The target was a DUF721 domain-containing protein from Deferribacter.

Target sequence: MKRVSDILESAFSKSVYNTLAISKSWKCVVGDFIASSTIPTMIKNKVLYIGVSDHILKNELYYMKDEIIEKLKVKGFDVDDVKFFLSYNIPVDKVRKVSREISDKEREVVDRYSKIIKDEGLREKFRNAMLGFFSRYSLADFINDNLDIE

Starting minibinder sequence: DDDLEKALKILKKFIKIAKKHTNSEYLKPMSKEFSKILKAFEKYKNKKDKKEYIKILAIWLDFFTDFIKRN

Predicted structure:
């Protein structure tokens, strides 16, 4: 007997949930300098995969593997191993707080679209997602993709 | 017709734009998770079990917020 709720629960893996939780604590686990050049990407079979933007840092982190695993376990994460891979696509600007200032127009768009959602808890999370988007991309970026003119 | 369907359409657009401006090797696994959630959402919407997909969408929104701030 397969219900839609069973399908949805299986579609959102423990791997994604655990990766999100680790990402929120990552700076506390490895410190600001390492966190600015790394990103936890996924957990598979209790192995945490970490993207690293700097070849030299990747080699150094390999020798810190056991320390990182122990810190993760102290924080309650069920991780048996970590693996590092080079990724030159990791954002390198990780020591900044916010990328860009959100304009009054962009805030108006956020408010207008957030009102579509009637569930208060979900509305707040949707609002935060849109504010996050506009901290990286402009309203022009959003409108231009909407206006697929040909 | 549901407010959650409209919100999902807007969110798909945010993901599309973010993917255009992000050259990340780890994006493929994240794109797979997004695709799974979108497929579940389409089936879920038709069966009107709103509680469960609100939970999943809320978790996904937290994940997207964290992802966009990092990329």

All structures and outcomes described here were predicted computationally, and none was tested experimentally.

The first candidate carried F14L, W60Y and F63L. In the starting binder, F14 lay against target M130, F133 and F142, W60 grazed target F12, and F63 met target L20. Predicted binding was much stronger, and this design became the template for further mutations. L14 kept target F133 and F142, L63 kept target L20, and Y60 had no steady partner. Smaller side chains may have let the helices seat better, although no single mutation could be credited.

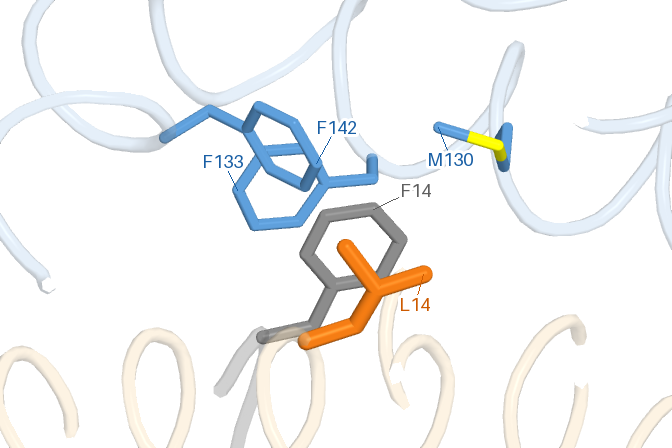
F14L beside target M130, F133 and F142, with the old side chain in gray, the new one in orange and target residues in blue. Here and below, any dashes link polar atoms that lie close in one sampled model; the discussion ignores those that don't recur across predictions.

The second candidate combined Y44K, in a loop that now touched target I7, with F67V, at a third-helix position lacking a steady contact. It ranked higher and became the template. Neither new residue engaged the target consistently, but binder T22 gained a hydrogen bond to target Y137, while binder D3 lost target I117 and K118. The local contacts did not explain the gain.

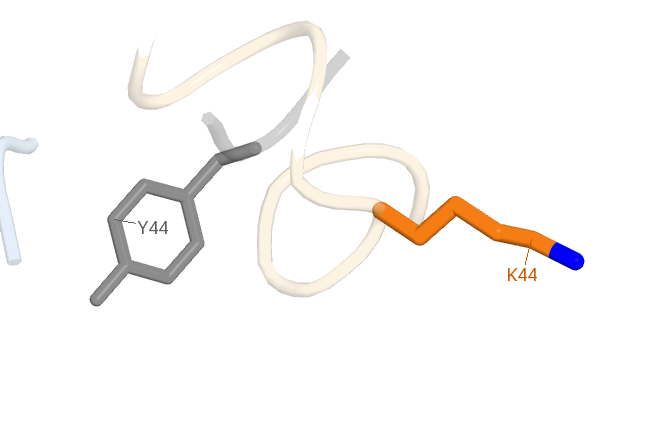
Y44K, with the old binder laid onto the new pose and no target residue near enough to draw.

M30V and L61I came next. Binder M30 had brushed target F12 and V16, and L61 had rested on target K125 and F126. The modelled interaction became far weaker. The binder shifted, with V30 reaching target L20 and I61 meeting target L122 and K125, and binder F64 left target F133. Branching close to the backbone may have fitted poorly at either helical position.

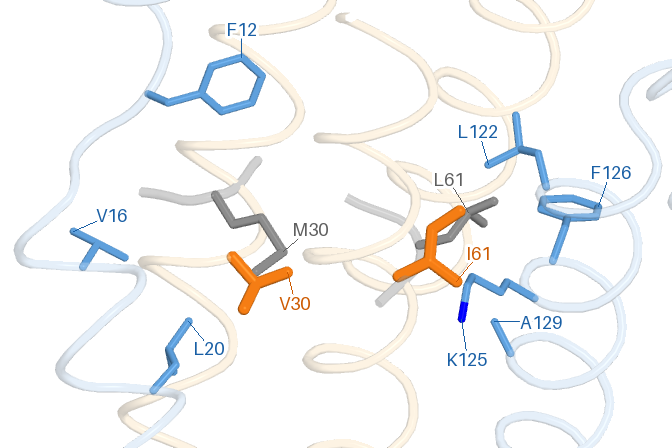
L61I and M30V among target F12, V16, L20, L122, K125 and F126.

In the fourth candidate, Y53F and D66W altered residues with only slight contacts, the former with target V4 and the latter with target L20 and K24. The ranking was essentially unchanged, so the template stayed. F53 settled against target V4 and W66 against target L20 and S23, but this added contact brought no evident benefit.

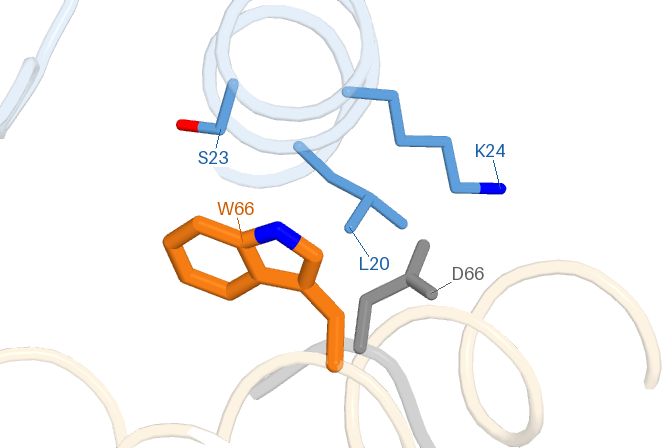
D66W near target L20, S23 and K24.

The fifth candidate paired F64D with R70A. Binder F64 had covered target A129 and F133, while R70 had touched target I39 and hydrogen-bonded to target S23 and the P40 backbone. The predicted effect was strongly negative. In a shifted pose, D64 formed a salt bridge with target R136, and A70 only skimmed target K27. The new ion pair probably could not repay the loss of both aromatic packing and hydrogen bonds.

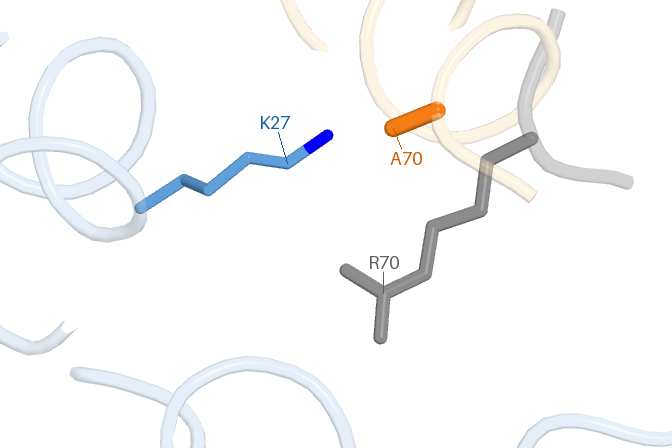
R70A near target K27, with the old binder laid onto the new pose.

I10W, E52D and F64P were then tried together. On the target, I10 had contacted Y113, F126 and I149, E52 had contacted V4, and F64 had contacted A129 and F133. This candidate ranked far lower. It could not be placed reliably, so its contacts were unknown. Proline may have disrupted the third helix, and tryptophan may have crowded its site.

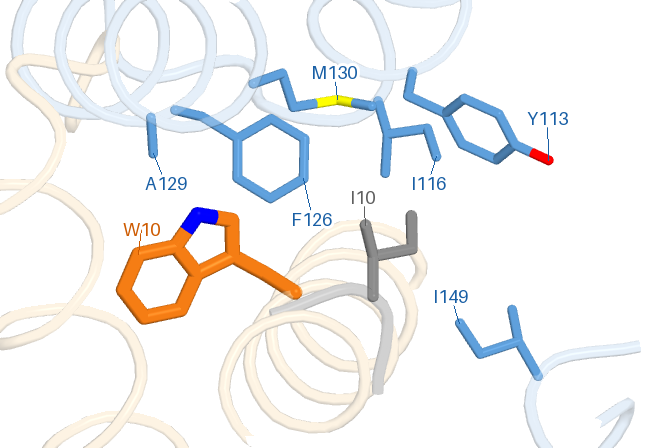
I10W laid onto the earlier pose, among target Y113, I116, F126, M130 and I149.

The seventh candidate introduced D3N, I10F and A58L. Binder D3 had touched target I116, I10 the patch around target F126, and A58 target K125. Predicted binding was much weaker, and no dependable arrangement emerged. Both aromatic replacements of I10 had now accompanied large losses, suggesting limited room there, though neither was tested alone.

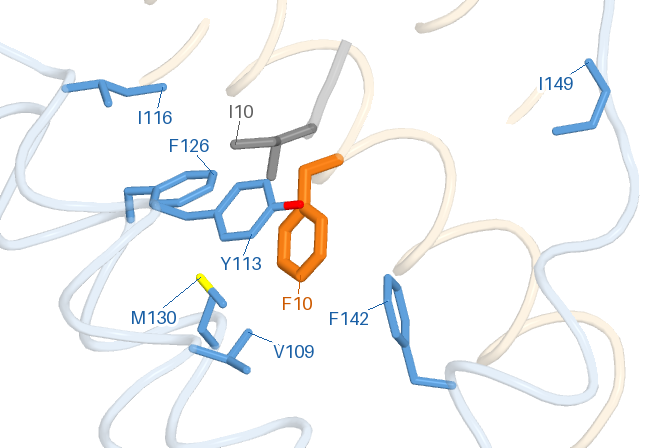
I10F among target V109, Y113, I116, F126, M130, F142 and I149.

H21S and L63F changed a histidine lying on target Y137 and a leucine touching target V16 and L20. The predicted effect was neutral, and neither was kept. S21 still met target Y137, and F63 met target L20. Restoring this phenylalanine at no apparent cost hinted that the first candidate's gain owed more to its other mutations.

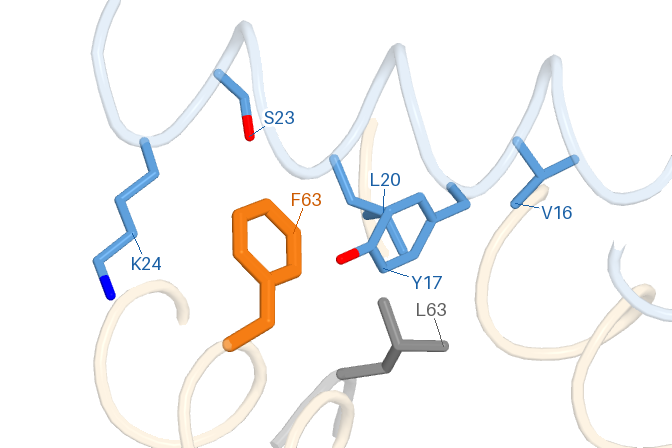
L63F beside target V16, Y17, L20, S23 and K24.

The ninth candidate carried K13R and K20M. Binder K13 had lain along target F142 and D145, hydrogen-bonding to the F142 backbone, and K20 had formed a salt bridge with target D145. It ranked about level with the template, which was retained. R13 now paired with target D145 and touched target L147, whereas M20 had no lasting contact. One salt bridge plausibly substituted for the other.

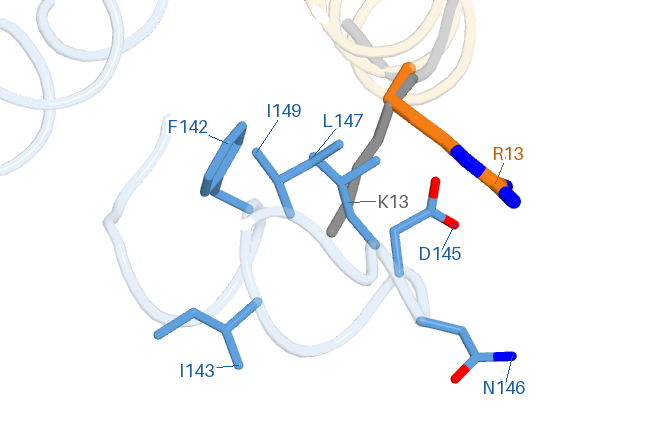
K13R near target F142, D145 and L147.

L61E and I68W followed. Binder L61 had contacted target K125 and F126, and I68 had sat against target G132, R136 and Y137, with a backbone hydrogen bond to R136. The pair was predicted to weaken binding greatly, and the binder's position became uncertain. A carboxylate beside target F126, a bulky ring against the helix at target G132, or both could have been responsible.

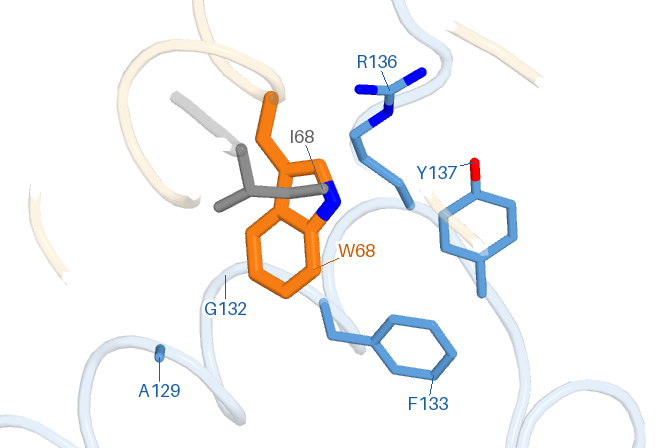
I68W beside target A129, G132, F133, R136 and Y137.

The eleventh candidate combined Y26T and N46W. Binder Y26 had touched target V16 and hydrogen-bonded to the target P40 backbone, while loop residue N46 scarcely reached target M1. The modelled interaction became weaker. T26 made only glancing contact with target L20 and I39, and W46 found no stable partner. Threonine was probably too short to replace the tyrosine's hydrogen bond.

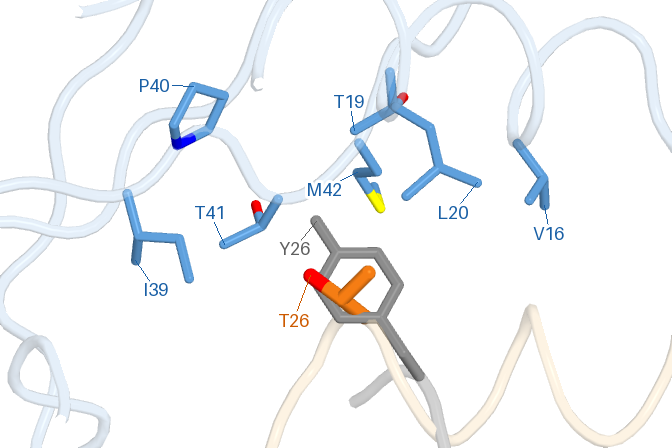
Y26T near target V16, L20, I39, P40 and T41.

K16A and D62L replaced a lysine at the fringe of target D145 and an aspartate salt-bridged to target K125. The candidate ranked much lower. A16 had no steady contact, L62 met target A129 in a displaced pose, and binder L57 and L61 lost target L122 and K125, respectively. The salt bridge may have helped hold the third helix in register.

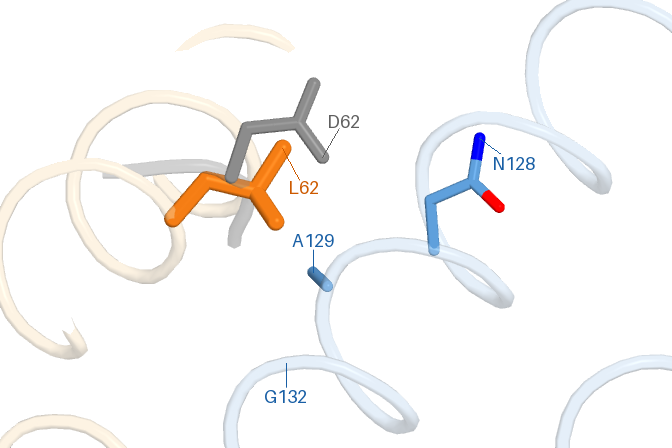
D62L near target N128, A129 and G132, with the old binder laid onto the new pose.

In the thirteenth candidate, I54F altered a light contact with target L122, and D62Y altered the same partner of target K125. The predicted effect was sharply negative. No trustworthy pose was available to inspect, but the result again fitted a need for aspartate at binder position 62, without excluding harm from F54.

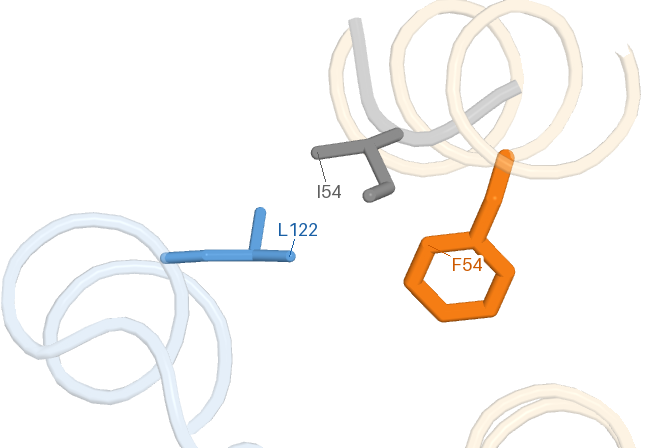
I54F laid onto the earlier pose, beside target L122.

K13E was next paired with L61I, changing the lysine on target F142 and D145 and the leucine on target K125 and F126. Predicted binding was far weaker. E13 touched target L147 but brought its negative charge close to target D145, a likely source of repulsion. I61 kept the leucine's partners and added target L122, yet binder F64 lost target F133, as in the earlier L61I candidate. Either mutation could therefore have contributed.

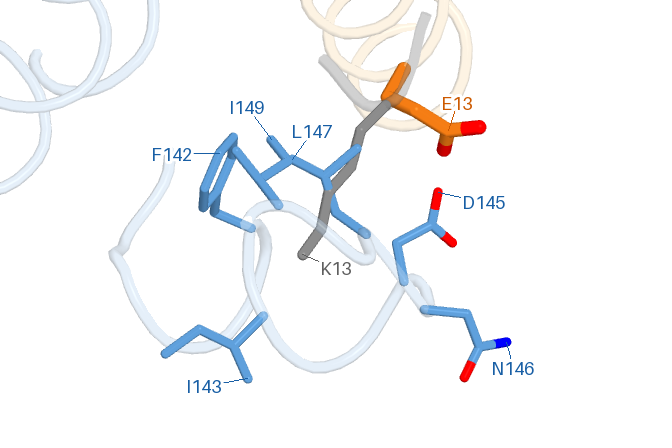
K13E near target F142, D145 and L147.

The fifteenth candidate carried L14M and I17V. Both original residues had touched target F133 and F142, with L14 also reaching target M130, and I17 target D141 and D145. The modelled interaction was about as strong as before, and the template stood. M14 preserved the leucine's partners, while V17 kept only target F133 and D141. This patch seemed to tolerate modest changes among nonpolar side chains.

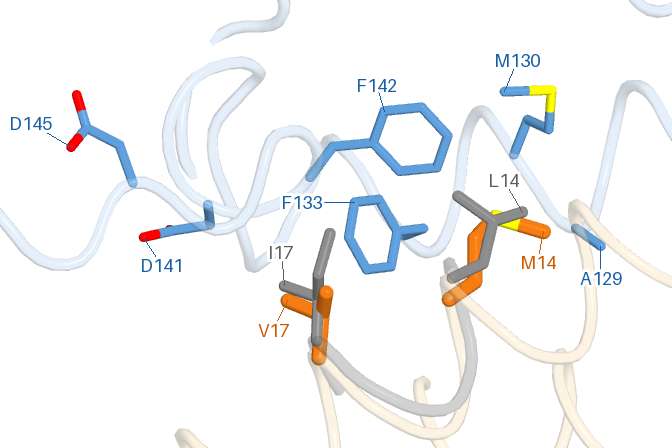
L14M and I17V against target M130, F133, D141, F142 and D145.

H21K and D66L changed the histidine on target Y137 and the aspartate that lightly touched target L20 and K24. The pair was predicted to strengthen binding and was carried forward. K21 retained target Y137 and added a salt bridge to target D141, while L66 nestled against target L20 and K24. Charge pairing and nonpolar packing may both have helped, but their contributions were not separated.

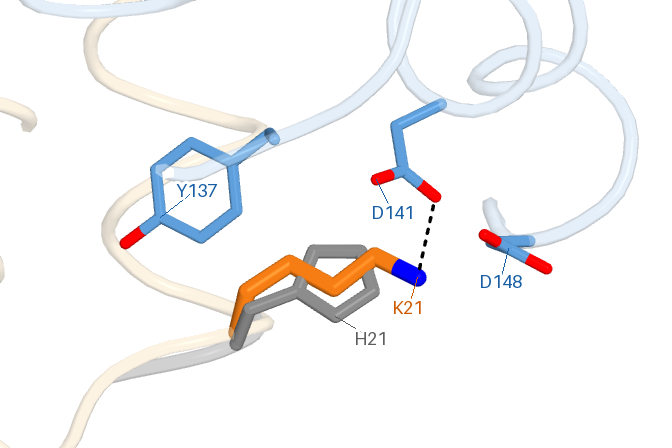
H21K beside target Y137, D141 and D148.

This last candidate was the best overall. It carried F14L, H21K, Y44K, W60Y, F63L, D66L and F67V, ranked far higher than the starting design, and had a confidently predicted interface.

Final sequence: DDDLEKALKILKKLIKIAKKKTNSEYLKPMSKEFSKILKAFEKKKNKKDKKEYIKILAIYLDLFTLVIKRN

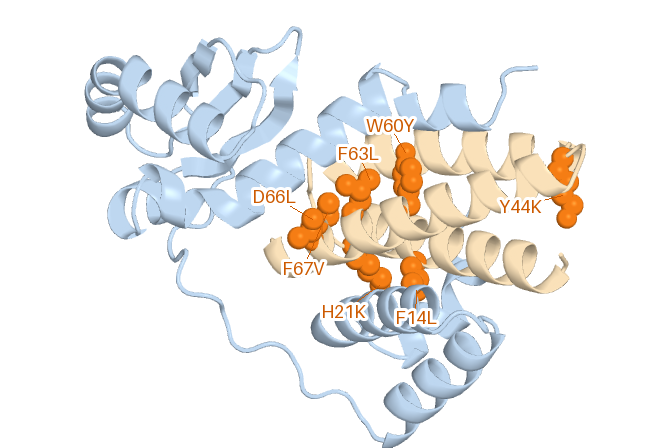
The final complex, with the target in pale blue, the binder in pale orange and side chains that differ from the start as orange spheres.

Because mutations always came in groups, the preferences of individual positions remained inferences. The predictions favored medium-sized nonpolar side chains at binder positions 10, 14 and 17, facing target Y113, F126, M130, F133 and F142. On the binder's third helix, they favored L61 against target K125 and F126, F64 against target A129 and F133, and I68 beside target G132, with nonpolar residues at 63, 66 and 67 around target L20.

Around this core, the favored polar contacts joined binder D62 to target K125, binder K20 and K21 to target D145 and D141, binder Y26 to the target P40 backbone, and binder R70 to target S23. The predictions argued against aromatic residues at binder position 10, an acid at 13, a short side chain at 26 or 70, isoleucine or glutamate at 61, loss of the charge at 62, aspartate or proline at 64, and tryptophan at 68.